Student: The target is a DUF6877 domain-containing protein, or possibly one domain of it. The site spans helical surfaces and the loop between them, and the binder is an antibody Fv.

Target: MNIKPVPVALVGETLKSFAPLYELNQIACELPLSVLSDVKQRIGDWLASGGKETDPYIKQQVAYAQKVYQALKGGEKG

Starting design: VH: QVQLQESGPGLVKPSQTLSLTCSFSGFSLTNEYDAVGWIRQPSGKGLEWLAHILYDDRKFYNPSLKSRLTISKDTSKNQVSLKITSVTAADTAVYFCAHLDLEFMYLDYWGQGTLVTVSS VL: DIQMTQSTSSLSASVGDRVTITCRASQSISSYLNWYQQKPGKAVKLLIYYASTLQSGVPSRFSGSGSGTDYTLTISSLQQEDFATYFCQQGYRQLLTFGQGTKLEIK

Predicted structure:
Amino acid sequence: MNIKPVPVALVGETLKSFAPLYELNQIACELPLSVLSDVKQRIGDWLASGGKETDPYIKQQVAYAQKVYQALKGGEKG
Amino acid sequence: QVQLQESGPGLVKPSQTLSLTCSFSGFSLTNEYDAVGWIRQPSGKGLEWLAHILYDDRKFYNPSLKSRLTISKDTSKNQVSLKITSVTAADTAVYFCAHLDLEFMYLDYWGQGTLVTVSS
Amino acid sequence: DIQMTQSTSSLSASVGDRVTITCRASQSISSYLNWYQQKPGKAVKLLIYYASTLQSGVPSRFSGSGSGTDYTLTISSLQQEDFATYFCQQGYRQLLTFGQGTKLEIK
Repeated sequence: MNIKPVPVALVGETLKSFAPLYELNQIACELPLSVLSDVKQRIGDWLASGGKETDPYIKQQVAYAQKVYQALKGGEKG
Repeated sequence: QVQLQESGPGLVKPSQTLSLTCSFSGFSLTNEYDAVGWIRQPSGKGLEWLAHILYDDRKFYNPSLKSRLTISKDTSKNQVSLKITSVTAADTAVYFCAHLDLEFMYLDYWGQGTLVTVSS
Repeated sequence: DIQMTQSTSSLSASVGDRVTITCRASQSISSYLNWYQQKPGKAVKLLIYYASTLQSGVPSRFSGSGSGTDYTLTISSLQQEDFATYFCQQGYRQLLTFGQGTKLEIK
């Protein structure tokens, strides 16, 4: 499942609607492959079942990925 | 103080349409985190999810019952309605409405339930 | 369609026992597993969501664990008020499904 980038020209009112996937794309290359694969599967399954990219469920997937990313950065410092 | 209350007919004859109303307070269906769902429980049996409706009017139905179910909302009254067509004795159950959290997909507040009996 | 199986339909136990109730999903649900308690004459109560997060107001003797397809609810020291029926439910997709329920009875 591919995550499409958010159009930059929509920064105003519509950025809030697309921000979760944009934020995921910013950290995707730094995530363990297993985590990224799991998150992509969760997102893909949600969208296929009639969900939207801006749903709270999608925001939660991105928040999970961000938490993993921050833990990896903290461990590297430590 | 989230509260939900079911109301329904109590008794419905076979082949008729069962209509249920959920009246709620403490939240509104204008918030992207909120939905209202319907769950039923036949006597001595488990819980069966029927349908839910989101703030933006998206609707999701149990596939095994989808052809008979219609969910709708009335934003002016803080109500959600469920209709089940062509009822049989198998539709005899306690019917619950509940608040569904859309971040983690759990049902955190439930009504007390209303018994509907399908009998001639 | 994601099927949820609670293989034990009833379980007998005594006050003070440690009780474990299991739930299996027909596919991985990535910890999107919730637990509910139902007592006769009472509203259904959410106990645990996202496999292991305790709902506010739920006693700490309840805990949840598991991942992938296999999940458990544990009551560390059973109390009189814990005799009830327990249901699991997956929230991985928009189409929700429940396990069949496990009735916890007095031994």

How should I read the comparisons?

Tutor: All structures and outcomes here come from computation, with nothing measured by experiment. Each mutant is compared with the working design, the best so far, which is initially the starting design. Numbering runs sequentially along each chain, and binder residues are marked heavy or light.

Student: If heavy Y33→W and light Y32→K were the only differences, would binding remain the same?

Tutor: No, it is predicted to decrease. Heavy Y33 rests on target P56, while light Y32 lies against target R42, Y57 and Q61, hydrogen-bonding to the last. The mutant cannot be placed reliably, and neither mutation can be blamed alone.

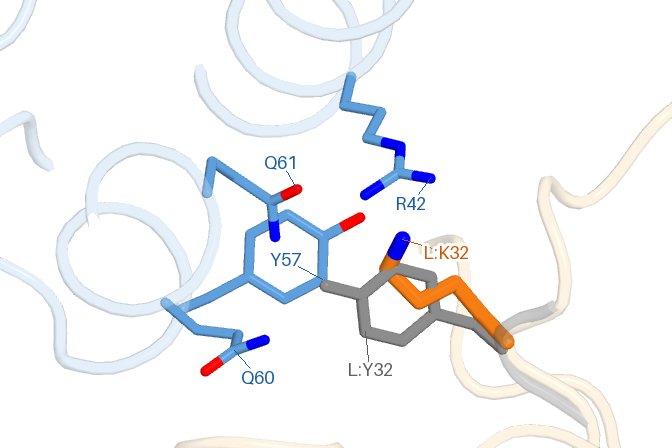
Light Y32→K overlaid on the earlier pose near target R42, Y57 and Q61, with the old side chain gray, the new orange and target residues blue. Each close-up shows one of several predicted models, with close polar atoms joined by dashes; some don't hold up in repeat predictions, and the text doesn't count them.

Student: Assess whether heavy E32→W with heavy R58→N damages binding.

Tutor: It does; predicted binding suffers greatly. Heavy E32 forms a salt bridge with target K59, as heavy R58 does with target D55. No dependable pose emerges, but neutral replacements cannot keep those charge pairs, which may explain the loss.

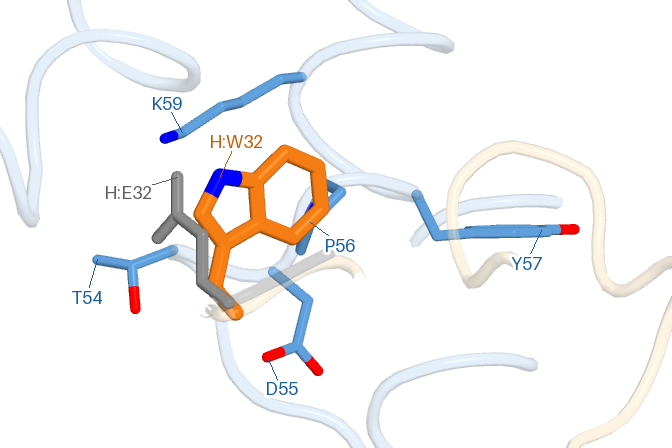
Heavy E32→W overlaid on the earlier pose near target P56 and K59.

Student: Does heavy R58→E weaken or strengthen the grip?

Tutor: It weakens the modelled grip sharply. The arginine sits against the similarly charged target K52, so glutamate might look attractive. Its placement is uncertain, but it probably trades the bridge to target D55 for repulsion.

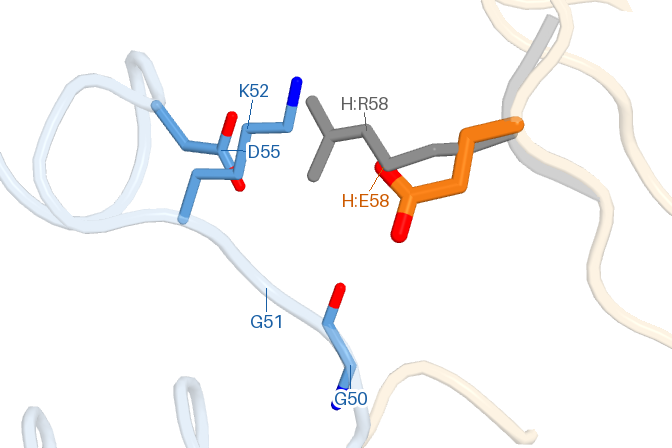
Heavy R58→E overlaid on the earlier pose near target K52 and D55.

Student: Characterise the effect of heavy Y33→N.

Tutor: Unfavourable: computed binding suffers. The new contacts are unresolved, though a small polar amide presumably covers the ring of target P56 less well than tyrosine does.

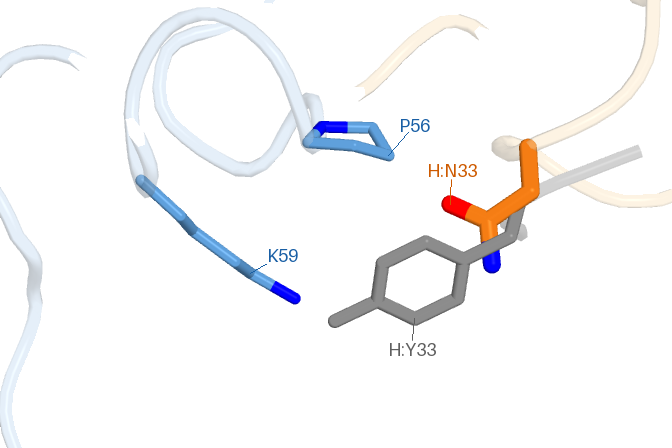
Heavy Y33→N beside target P56 and K59.

Student: Suppose I introduce heavy F60→A. What happens to binding?

Tutor: It is expected to decrease. The phenylalanine only grazes target S49 and G50, and the mutant has no trustworthy pose, so the contacts do not explain this result.

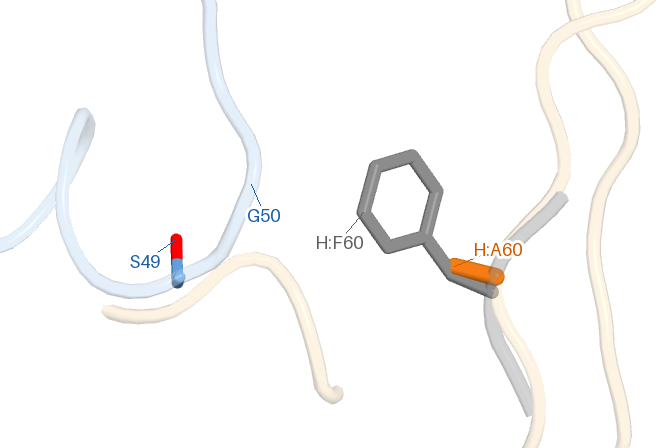
Heavy F60→A overlaid on the earlier pose near target S49 and G50.

Student: With heavy F104→R as the only change, would binding stay the same?

Tutor: No, it would fall steeply, according to the prediction. The phenylalanine lies against target Q60. Where arginine would settle is unclear, but a flexible, charged chain may be a poor substitute for that flat surface.

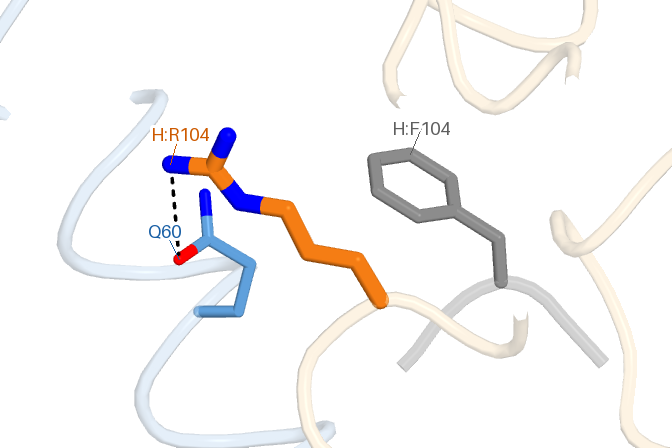
Heavy F104→R beside target Q60.

Student: Do heavy R58→M and light R93→K together damage binding?

Tutor: They do; modelled binding suffers badly, with no reliable pose. Methionine cannot preserve the salt bridge to target D55, whereas lysine could in principle keep the one from light R93 to target D45. That points toward the heavy mutation without isolating it.

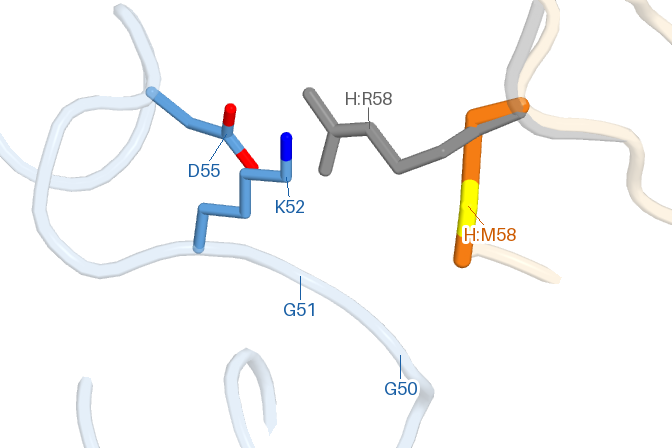
Heavy R58→M overlaid on the earlier pose near target K52 and D55.

Student: Would heavy R58→Y loosen or tighten the hold?

Tutor: It loosens the predicted hold greatly and leaves the pose uncertain. Tyrosine offers bulk and a hydroxyl but no positive charge. Asparagine, glutamate and methionine lack that charge too, suggesting that pairing with target D55 is what matters.

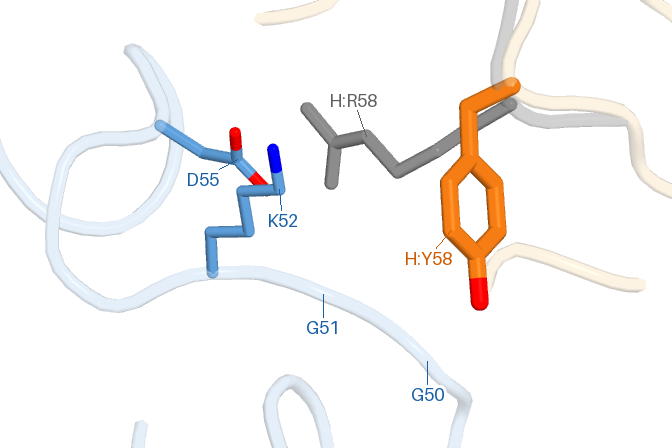
Heavy R58→Y overlaid on the earlier pose near target K52 and D55.

Student: How would you characterise heavy E32→D?

Tutor: Unfavourable: expected binding drops. Glutamate touches target P56 while reaching target K59. Aspartate keeps the charge but is one carbon shorter, so reach may matter, although there is no firm structure to confirm it.

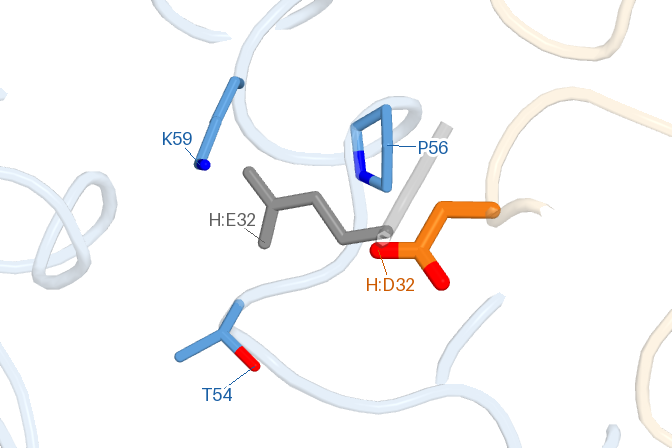
Heavy E32→D beside target T54, P56 and K59.

Student: What happens if I introduce heavy Y33→G?

Tutor: Computed binding decreases markedly, and no convincing pose appears. Glycine leaves no side chain to cover target P56 and may also loosen the loop. As with asparagine, losing the aromatic ring seems costly.

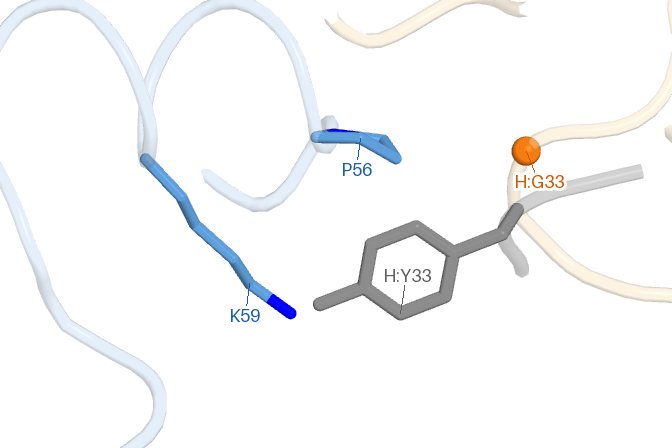
Heavy Y33→G beside target P56 and K59.

Student: If light R93→T and light L95→Y were the only differences, would binding be unchanged?

Tutor: No, it is predicted to increase greatly, and both mutations enter the working design. Light T93 gives up arginine's salt bridge to target D45 but rests against that residue. Light Y95 reaches target S49, whereas leucine had no consistent contact. A closer fit along this helix may outweigh the lost charge pair, though the credit cannot be divided between the mutations.

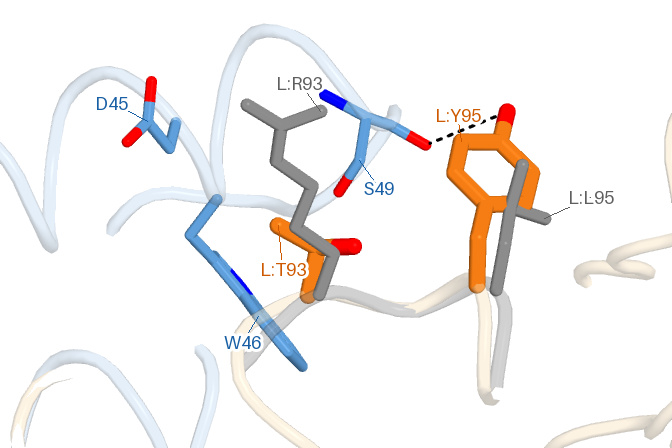
Light R93→T and light L95→Y beside target D45, W46 and S49.

Student: Assess whether heavy L102→H harms binding.

Tutor: It doesn't; predicted binding improves, and the working design takes it on. Histidine keeps leucine's backbone-to-backbone hydrogen bond with target Y57 and adds packing against target W46 and D55. A polar ring plausibly suits a spot bordered by an aromatic and an acid.

Elsewhere, light T93 now touches target S49, and light Q94 gains a backbone hydrogen bond to it. Packing is lost between heavy M105 and target Y57, and between light Y32 and target R42.

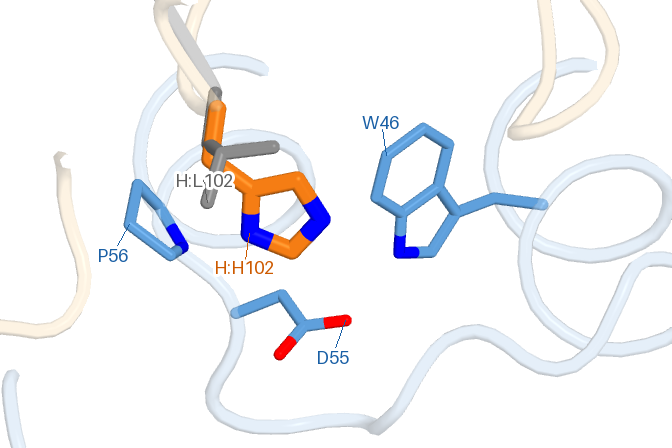
Heavy L102→H beside target W46, D55 and P56.

Student: Does light Y32→W weaken or strengthen the grip?

Tutor: It weakens the computed grip severely. In the working design, the tyrosine leans on target Y57 and hydrogen-bonds to target Q60 and Q61. Tryptophan contacts target R42, Y57 and Q60, but exchanges those hydrogen bonds for one to target Y57. Heavy H102 also loses its backbone bond to that residue, so the larger ring may disturb the surrounding fit.

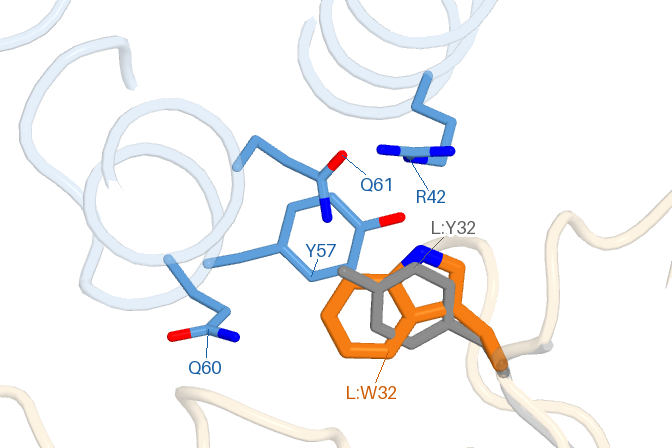
Light Y32→W beside target R42, Y57, Q60 and Q61.

Student: Characterise the effect of light Q94→F.

Tutor: Unfavourable: modelled binding suffers. Glutamine sits against target W46 and S49, with a backbone hydrogen bond to the serine. Phenylalanine leaves that serine and contacts target D45, W46 and Y57.

The interface seems to shift. Heavy L54 meets target W46 and heavy Y55 hydrogen-bonds to target D55, but the salt bridges from heavy E32 to target K59 and heavy D56 to target K52 disappear. Heavy R58 escapes the like charge of target K52, while heavy D56 approaches that of target D55. The lost bridges may outweigh the new packing.

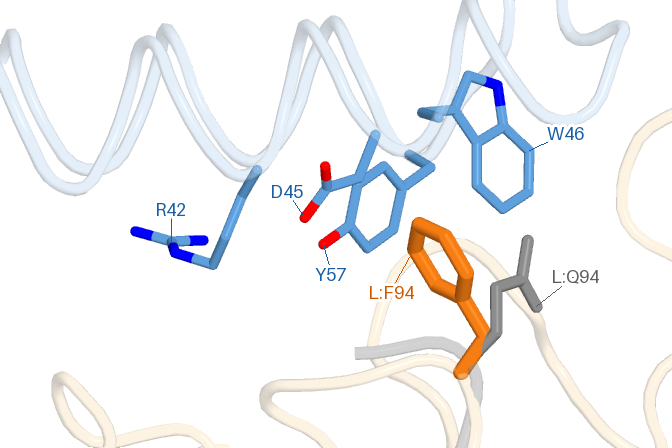
Light Q94→F near target D45, W46 and Y57, with the old binder overlaid on the new pose.

Student: Say I introduce light Y92→N. What happens?

Tutor: Predicted binding decreases sharply. Tyrosine lies against target R42 and D45 and hydrogen-bonds to the aspartate. Asparagine retains only the backbone hydrogen bond to target Y57. Light Y32 gains packing with target Q61, while light T93 loses it with target S49. The reduced packing along the helix is a possible cause.

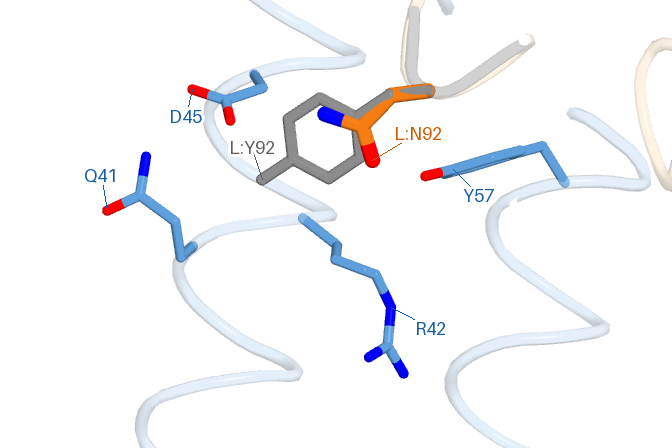
Light Y92→N beside target R42, D45 and Y57.

Student: If light Y92→T were the only difference, would binding remain the same?

Tutor: No, it is expected to increase, and this becomes the working design. Threonine also gives up target D45 and keeps the backbone bond to target Y57, but it stays against target R42. Light S30 gains a hydrogen bond to that arginine, and light Y32 gains packing with it and with target Q61. Since both replacements lose the aspartate, holding target R42 probably separates threonine from asparagine.

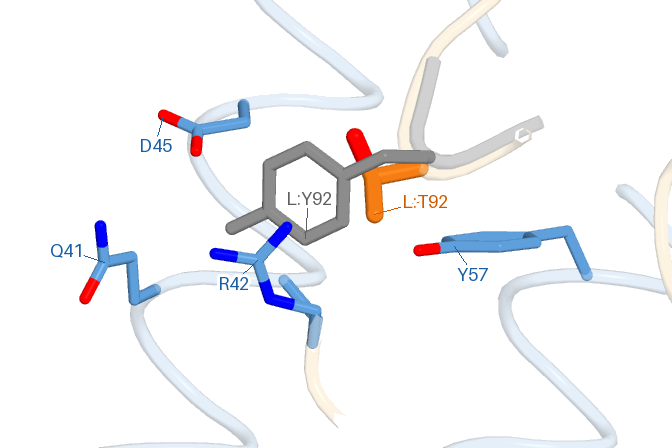
Light Y92→T beside target R42, D45 and Y57.

Student: Which design is best overall?

Tutor: The one carrying heavy L102→H with light Y92→T, R93→T and L95→Y. It is predicted to bind far better than the starting design, and its interface is modelled with confidence.

Final design: VH: QVQLQESGPGLVKPSQTLSLTCSFSGFSLTNEYDAVGWIRQPSGKGLEWLAHILYDDRKFYNPSLKSRLTISKDTSKNQVSLKITSVTAADTAVYFCAHLDHEFMYLDYWGQGTLVTVSS VL: DIQMTQSTSSLSASVGDRVTITCRASQSISSYLNWYQQKPGKAVKLLIYYASTLQSGVPSRFSGSGSGTDYTLTISSLQQEDFATYFCQQGTTQYLTFGQGTKLEIK

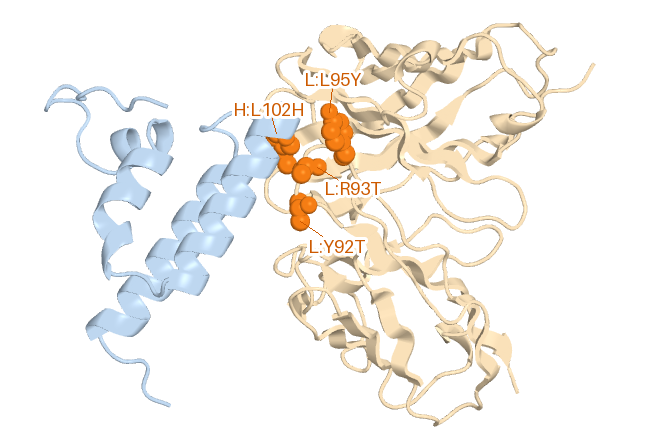
The whole final complex, with the target pale blue, the binder pale orange and side chains that differ from the start as orange spheres.

Student: What does this target want from a binder?

Tutor: On the heavy chain, the predictions favour long charged side chains, with heavy R58 pairing with target D55 and heavy E32 with target K59, alongside the bridge from heavy D56 to target K52. They also favour rings: heavy Y33 on target P56, heavy F60 by target G50, heavy F104 on target Q60, and the polar heavy H102 against target W46 and D55.

On the light chain, they favour light Y32 hydrogen-bonding to target Q60 and Q61, a compact light T92 against target R42, and light T93, Q94 and Y95 gathered around target S49, though light T93 and Y95 are supported only as a pair.

They argue against removing the positive charge at heavy 58, shortening heavy E32, stripping away the heavy chain's contacting rings, enlarging light Y32 or Q94, or giving up target R42 at light 92. Added bulk appears useful only where the heavy chain's salt bridges and the backbone bonds to target Y57 survive it.